# Design review: a nanobody against ribosome-binding factor A

The target is ribosome-binding factor A from Carboxydothermus hydrogenoformans: MRVLASHKHERTAQAIKEAVAAIISREVKDPRLGFVSVTKVDLARDLSQAKIYISVYGSEEDKKNSFIALNSAKGFIKGELASRVRLRIMPELYFVEDPSIEYGARIMEILEGLKKEAGENESES

The starting binder is a 115-residue nanobody (VHH): QVQLVESGGGLVQAGGSLRLSCAASGFTDSINWMAWYRQAPGKEREWVAAIKWLGGSTKYADSVKGRFTISRDNAKNTVYLQMNSLKPEDTAVYYCYVNSGGQYWGQGTQVTVSA

Folding the sequences together gives this model.
């Protein structure tokens, strides 16, 4: 019972992630929006709010401008999301910084360095 | 199964040109944007250029502006990096990056620019 509710919640969060990523990449036309990735969605259990984790490619200015664009487009994004994901209520969206693009690249560098030193170790992500 | 195939690297003399390609396959989601990173020996990996899949807007690192041009062929899911006026400091492994529902990295292609 609890496991079934957890799976549905996780599927809903994943559906929101995929839909928001598509909306941002295809429908948000704000020139301040840079090169962004939706890396994670943290959905409240009561669906009252969703944290949309955003990683931005480029400079700090690109990041600043991208978040301005996303927050400006929040109403549009919510409207598009409603047509793509069936939700009992529409959560309030919060765009939150996530450095995971840069973090992921650095992890690969570290693993490659360790692999060269060890000669045999293969890392898994 | 997602695959990124980089090509076009090699050895070139300073002032020369190279064109890198990265063909992406196995994606079920639409590609959002593609990019090139590079890593020189002993240095951190740095971003070089990126292109949005829809609309085609681009971004370049200051160190390559005016010399490098990123482009794409949407029908082939392929991104290109035209590198002109190459300098020894451009020597690095160049990595393809794809943003498409997830984040995907190529294995890299070596570019070596001799004086």
């Amino acid at each position: 019972m609890r496991v079934l509710a957890s799976h549905k919640h996780e599927r809903t969060a994943q559906a929101i992630k995929e839909a928001v990523a598509a909306i941002i990449s295809r429908e948000v036309k704000d020139p301040r929006l840079g090169f962004v990735s939706v890396t994670k969605v943290d959905l409240a259990r009561d669906l009252s709010q969703a944290k949309i984790y955003i990683s931005v490619y480029g400079s700090e200015e690109d990041k600043k401008n991208s978040f301005i664009a996303l927050n400006s487009a929040k109403g549009f994004i919510k409207g598009e999301l409603a047509s793509r994901v069936r939700l009992r209520i529409m959560p309030e969206l919060y765009f939150v910084e996530d450095p995971s693009i840069e973090y992921g690249a650095r992890i690969m560098e570290i693993l490659e360095g360790l692999k060269k030193e060890a000669g045999e170790n293969e890392s898994e992500s | 199964q997602v695959q990124l195939v980089e090509s076009g690297g090699g050895l070139v003399q300073a002032g020369g040109s190279l064109r890198l390609s990265c063909a992406a396959s196995g994606f079920t989601d639409s590609i959002n944007w593609m990019a090139w990173y590079r890593q020189a020996p002993g240095k951190e990996r740095e971003w070089v250029a990126a292109i949005k899949w829809l609309g085609g807007s681009t971004k370049y690192a200051d160190s390559v502006k005016g010399r490098f041009t990123i482009s794409r062929d949407n029908a082939k899911n392929t991104v290109y990096l035209q590198m002109n006026s190459l300098k020894p400091e451009d020597t690095a492994v160049y990595y393809c990056y794809v943003n498409s529902g997830g984040q995907y990295w190529g294995q890299g292609t070596q570019v070596t620019v001799s004086a």

The site centres on the target's L33–F35 loop, the strand continuing through V36 and S37, and a second loop carrying Y57 and G58. Helices at its edges contribute S25, R26 and D62. In the starting design, binder W33, A35, Y37, W47 and A50 surround target Y57, while CDR2 covers target F35. CDR1 reaches the S25–R26 stretch of helix, and CDR3 meets the strand.

Residues are numbered sequentially along each chain, not by an antibody scheme. All structures and changes in binding described here are computed, not measured. Each candidate is made from the template, meaning the best design so far, and is compared with it.

## 1. K52→I and L54→T

In the presence of K52→I and L54→T, predicted binding appears greatly diminished. In the template's CDR2, K52 hydrogen-bonds to the backbone of target L33 and G34 and lies against F35, while binder L54 rests on target R26. The candidate cannot be placed reliably on the target. Isoleucine cannot supply lysine's hydrogen bonds, which may matter, but the two substitutions are not separated here.

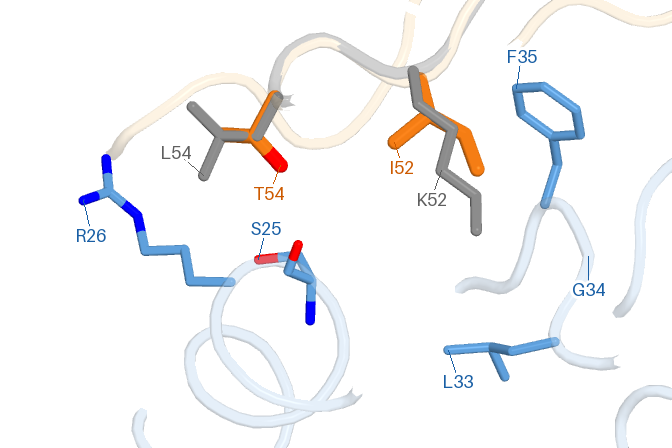
K52→I and L54→T overlaid on the template's pose near target S25, R26 and L33–F35, with old side chains gray, new ones orange and target residues blue. Here and below, any dashes link polar atoms that lie close in one sampled model; the text follows the consensus of the predictions, so the two can differ.

## 2. L54→I

If you make L54→I, predicted binding stays about where it is, and the template is kept. Isoleucine gives up leucine's contact with target R26 and finds no lasting replacement. That contact therefore seems dispensable, which casts some suspicion on K52→I in the first candidate, although threonine at 54 may behave differently.

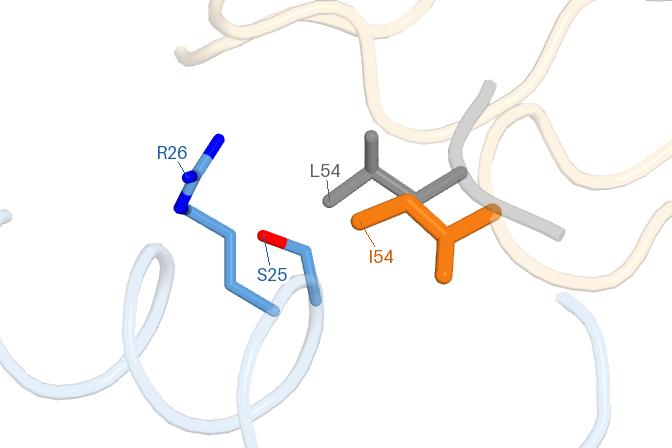
L54→I beside target S25 and R26.

## 3. S30→T and G101→R

With the template as the baseline, S30→T and G101→R leave predicted affinity roughly level, and neither is retained. In CDR1, serine's hydrogen bond to target R26 gives way to a glancing contact. In CDR3, glycine grazes target K17, whereas arginine finds no stable partner. The binder also shifts on the target, with no evident net benefit.

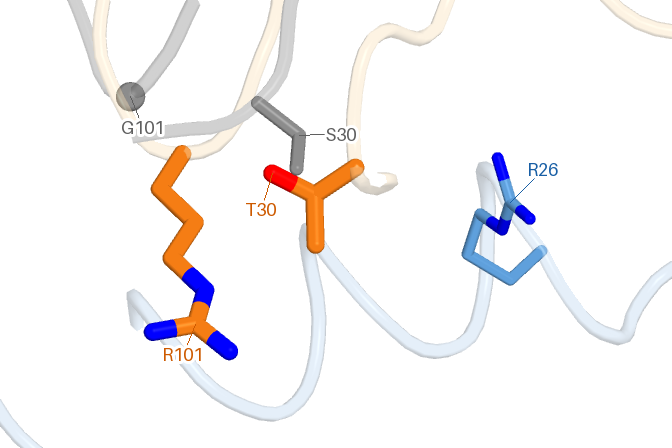
S30→T and G101→R, shown with target R26.

## 4. Q103→L

If Q103→L is introduced, binding is expected to stay about the same, so glutamine remains. This CDR3 residue only skims target S37, T39 and I101, and leucine likewise skims S37 and T39. A hydrophobic side chain probably gains little where it is so loosely engaged.

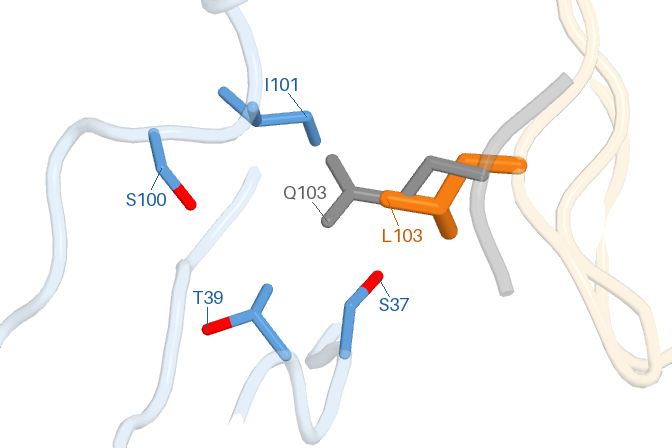
Q103→L near target S37, T39, S100 and I101.

## 5. S30→A

Were the binder to take on S30→A, the predicted result would be essentially no change in binding. Alanine lacks the hydroxyl that bonds to target R26 and only brushes that residue. As candidate 3 also suggests, this bond seems to be worth little, perhaps because water satisfies the arginine equally well. The starting design is still the template.

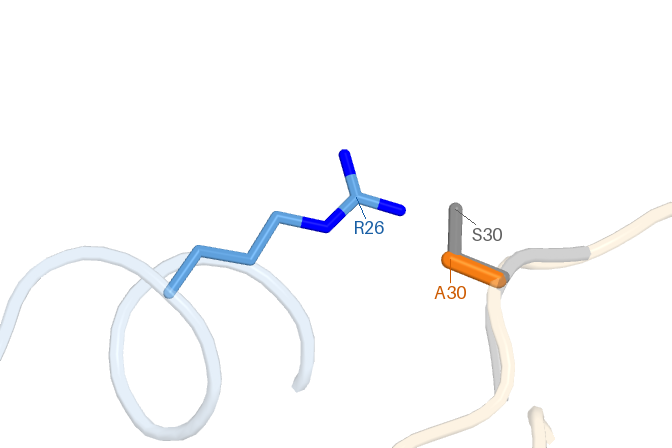
S30→A beside target R26.

## 6. G101→S

With G101→S present, predicted binding appears enhanced, and this candidate becomes the template. Where glycine merely grazes target K17, serine bonds to it through its own backbone and also sits against target E18. Nearby, binder N99 settles against target S37. Since the new bond comes from the main chain, serine may help by restricting a flexible CDR3 to a shape that suits the helix.

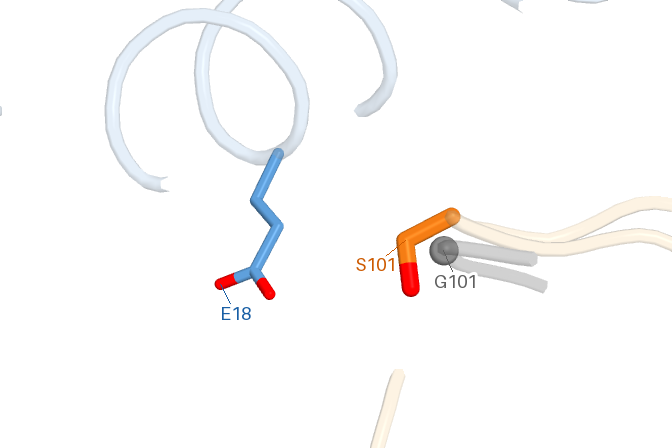
G101→S beside target E18.

## 7. N99→K

If you make N99→K, predicted binding goes down sharply, and the substitution is dropped. In CDR3, asparagine both hydrogen-bonds to target S37 and fits against it. With lysine, no dependable binding arrangement emerges. A long, charged side chain is plausibly a poor match for a spot where a short, neutral amide lies close to the strand.

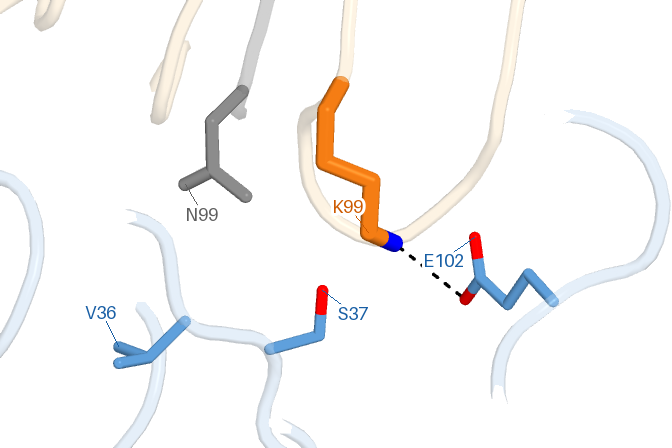
N99→K near target V36, S37 and E102.

## 8. G55→N

Relative to the template, G55→N keeps computed affinity near baseline and is not adopted. Neither residue at this CDR2 position holds a contact with the target. Binder K59 gains packing against target D62, apparently too small an adjustment to register.

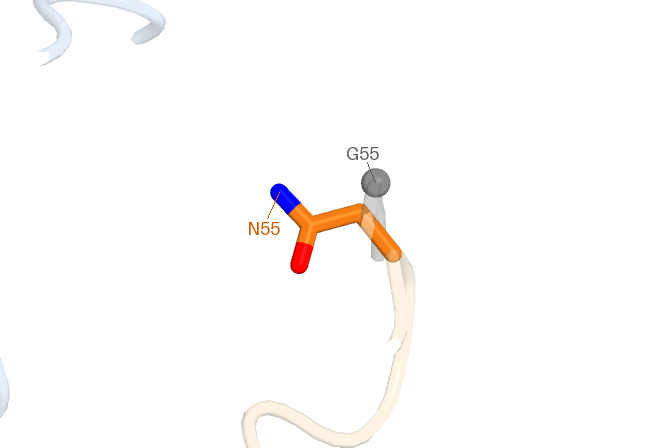
G55→N, with no target residue close enough to draw.

## 9. Y104→S

If Y104→S is introduced, binding is predicted to weaken, so tyrosine stays. Neither side chain at this CDR3 position engages the target consistently, yet the binder shifts. Its W33 loses packing on target V36, its N99 loses packing on target S37, and its S101 loses the bond to target K17. New packing between binder K52 and target G34 does not appear to compensate. The tyrosine may support the interface indirectly by holding CDR3 in shape.

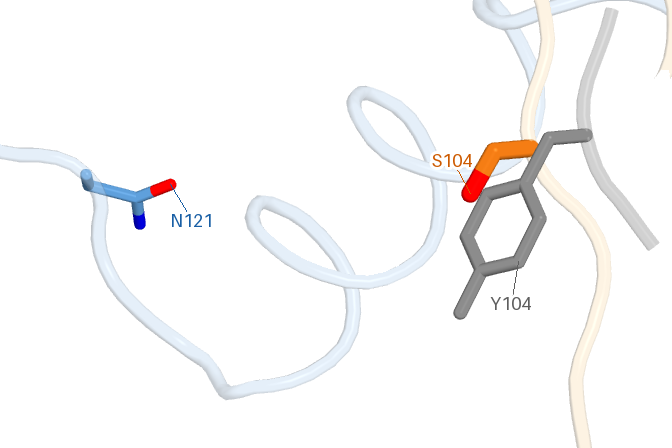
Y104→S, shown with target N121.

## 10. I51→D

Were the binder to carry I51→D, the result would be a large predicted loss of binding, and the template stands. This CDR2 isoleucine hardly reaches target F35, so direct contact does not explain why the candidate has no convincing placement. The position usually faces the nanobody's core, where a charged aspartate could disturb the fold beneath the binding surface.

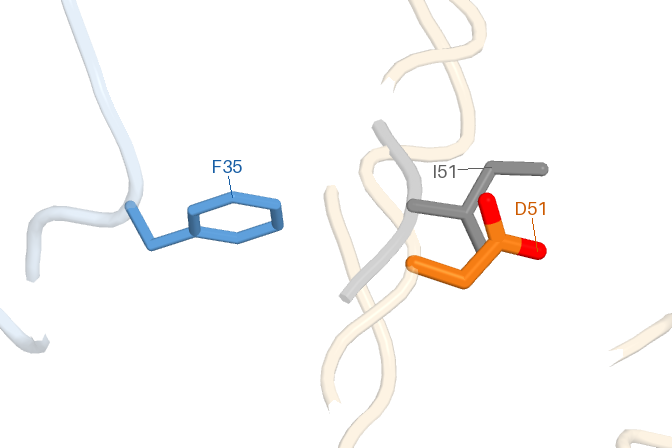
I51→D near target F35.

## 11. N32→Q

In the presence of N32→Q, modelled binding appears stronger, and the substitution joins the template. In CDR1, glutamine keeps asparagine's packing against target S25 but not its hydrogen bond to that residue. The gains lie elsewhere: binder N99 bonds to the backbone of target V36, binder Q103 meets target T39, and binder K59 packs against target D62. Binder K52 meanwhile loses its bond to the backbone of target L33. The longer side chain may let the interface as a whole settle more favorably.

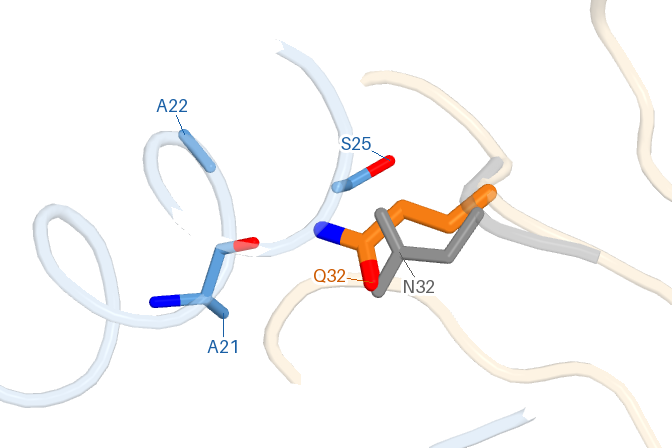
N32→Q beside target A21, A22 and S25.

## 12. W53→L and G55→N

If you make W53→L and G55→N together, predicted binding goes up, and both are carried forward. Neither CDR2 position has a persistent target contact before or after, so the contacts do not explain the gain. G55→N alone is neutral in candidate 8, which hints at W53→L or the combination, but that comparison uses an earlier template.

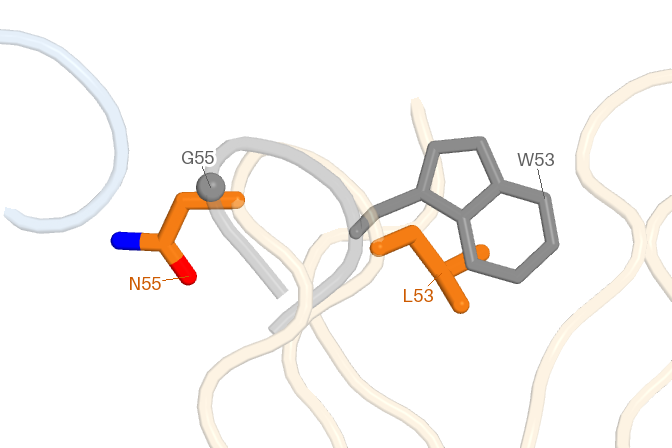
W53→L and G55→N, with no target residue within drawing range.

## 13. Q32→Y

With the template as the baseline, Q32→Y raises predicted affinity, and this candidate takes over as template. Before the substitution, glutamine lies against target S25 and by now also bonds to the backbone of target A21. Tyrosine exchanges that bond for packing across target A21, A22, S25 and R26, and binder S30 recovers its hydrogen bond to R26. The small alanine and serine side chains probably leave a shallow patch on the helix that a flat aromatic ring covers better than either amide.

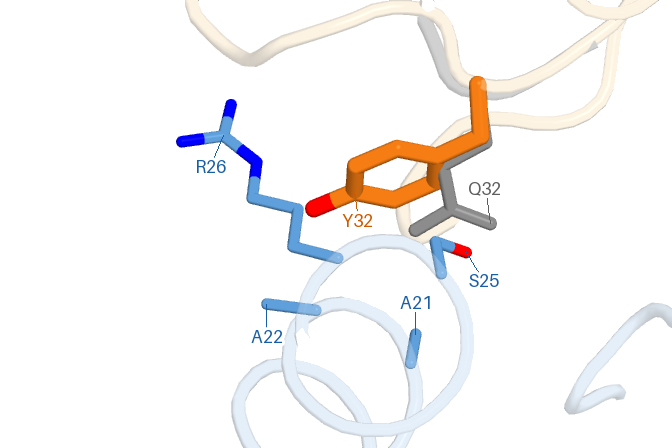
Q32→Y beside target A21, A22, S25 and R26.

## 14. Q103→N

If Q103→N is introduced, binding is expected to weaken, so glutamine is kept. Binder Q103 is more engaged than in candidate 4, now lying against target S37 and T39 and bonding to the backbone of V38. Asparagine, one methylene shorter, keeps the bond but loses the packing. Binder N99 also loses its bond to target V36 and its packing on S37. Reach seems to matter here as well as the amide group.

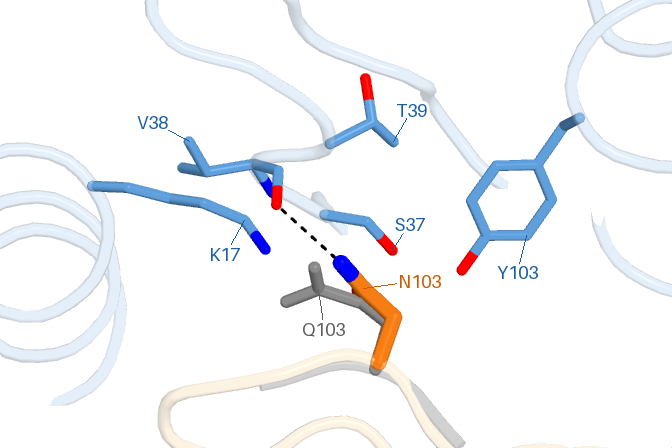
Q103→N, with the template overlaid on the candidate's pose, near target K17, S37, V38 and T39.

## 15. S101→G

Were the binder to take on S101→G, the result would be a large loss of predicted binding, so serine stays. Glycine gives up the backbone bond to target K17 and the contact with target E18. Along the strand, binder N99 loses its bond to target V36 and binder Q103 its packing on target S37. This reversal agrees with candidate 6 and suggests that serine helps organize the neighboring CDR3 contacts too.

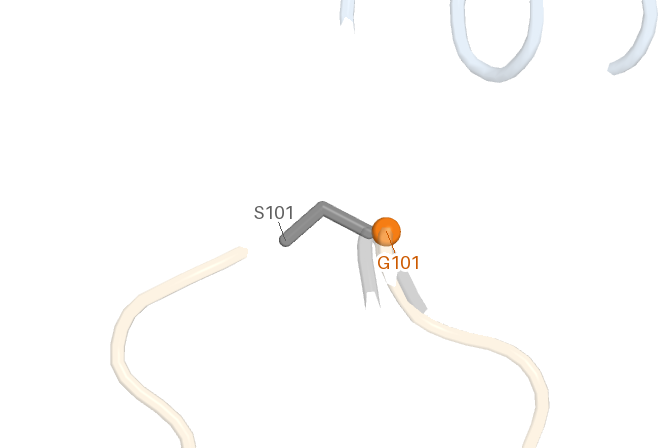
S101→G, with the template overlaid on the candidate's pose and no target residue near enough to draw.

## 16. Y32→N and S101→K

With Y32→N and S101→K present, computed binding appears much diminished, and neither is kept. Asparagine bonds to and packs against target S25 but leaves the rest of tyrosine's patch uncovered. Lysine still touches target E18, but forms no salt bridge with it and loses the backbone bond to target K17. Hydrogen bonds from binder S30, W36 and W47 to target R26, Y57 and G58, respectively, also disappear. Both substitutions remove contacts, so the loss cannot be assigned to either alone.

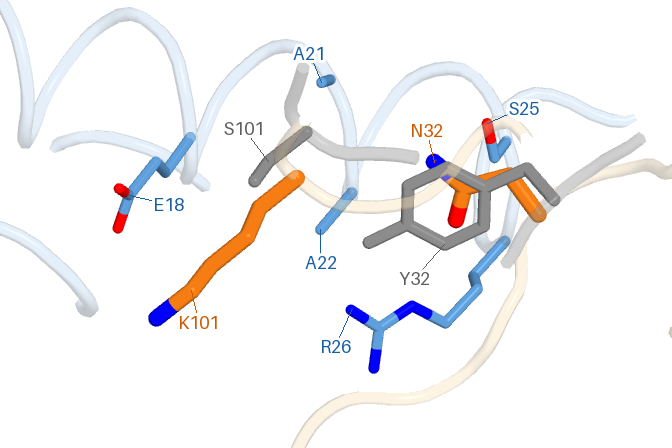
Y32→N and S101→K near target E18, A21, A22, S25 and R26.

## 17. S57→P and Y97→V

Against the template, S57→P and Y97→V lower predicted affinity substantially and are set aside. At binder position 57 in CDR2, serine and proline both just brush target F35. In CDR3, valine cannot make tyrosine's hydrogen bond to target S37. Binder Q103 bonds to S37 instead of the target's V38 backbone, binder S101 loses its bond to target K17, and binder D29 comes near the like-charged target E18. These changes suggest a disturbed CDR3, but proline could also strain CDR2, and neither substitution is tested alone.

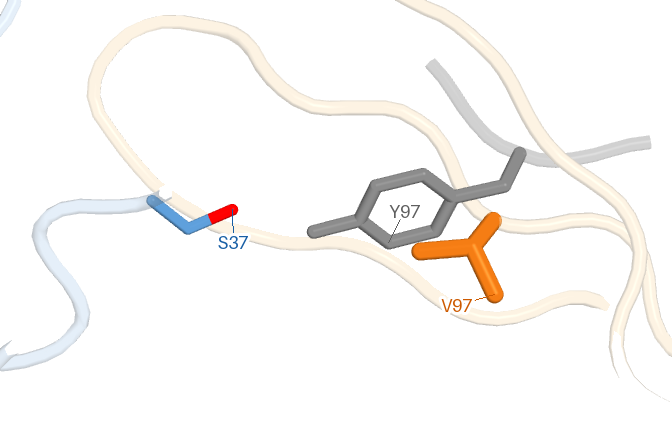
Y97→V beside target S37.

## 18. Y32→N and K52→W

If Y32→N and K52→W are introduced, binding is predicted to weaken severely, and the template is unchanged. The candidate has no trustworthy pose from which to read new contacts. It lacks both the ring that covers the target helix and the lysine that bonds to the backbone of target G34 and lies against F35. Tryptophan may be too bulky beside that loop, although its share of the loss is unknown.

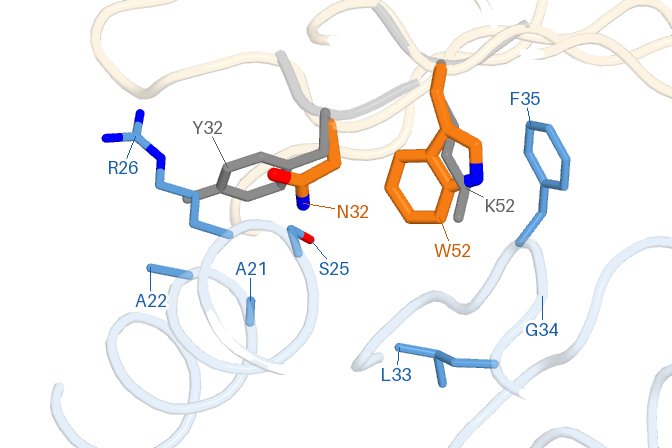
Y32→N and K52→W overlaid on the template's pose near target A21, A22, S25, R26 and L33–F35.

## The final design

The best design overall is candidate 13, which differs from the start by N32→Y, W53→L, G55→N and G101→S. It is predicted to bind far better than the starting nanobody, and its interface is modelled with confidence.

Its sequence is: QVQLVESGGGLVQAGGSLRLSCAASGFTDSIYWMAWYRQAPGKEREWVAAIKLLNGSTKYADSVKGRFTISRDNAKNTVYLQMNSLKPEDTAVYYCYVNSSGQYWGQGTQVTVSA

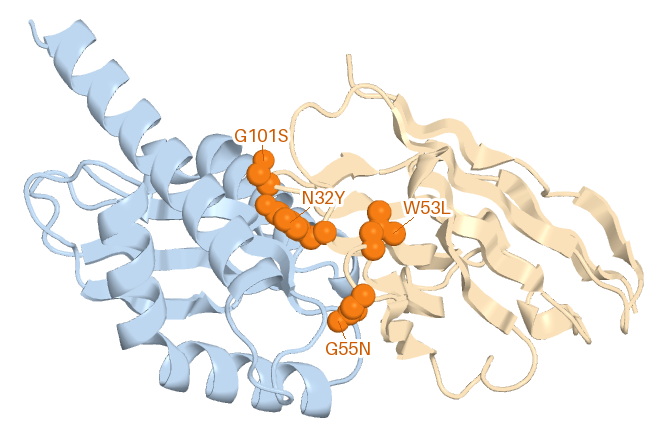
The whole final complex, with the target pale blue, the binder pale orange and side chains that differ from the start as orange spheres.

## What this target wants from a binder

The predictions favor a close fit around the target's aromatic F35 and Y57. Binder W33, Y37 and W47 and the small A35 and A50 enclose target Y57, helped by framework backbone hydrogen bonds. Binder W33, A50, K52 and K59 cover target F35, and the lysines also supply a bond to the target's G34 backbone and a salt bridge to its D62. Of these binder positions only K52 is varied, so the case for the others rests on the modelled structure. Both candidates that replace K52 fare far worse, though each carries a second substitution.

On the target helix, the predictions favor a broad aromatic side chain, tyrosine, at binder position 32, and serine at 101. Along the target's V36–T39 strand, they favor neutral hydrogen-bonding side chains of suitable length: asparagine at binder position 99, glutamine over asparagine at 103 and, less certainly, tyrosine at 97. Binder positions 30, 54 and 55 tolerate the modest single substitutions tried.

The predictions argue against lysine at 99, glycine at 101, aspartate at 51, serine at 104, and the pairing of proline at 57 with valine at 97. Binder I51 and Y104 deserve particular care, because they make little or no contact with the target yet appear to support the residues that do.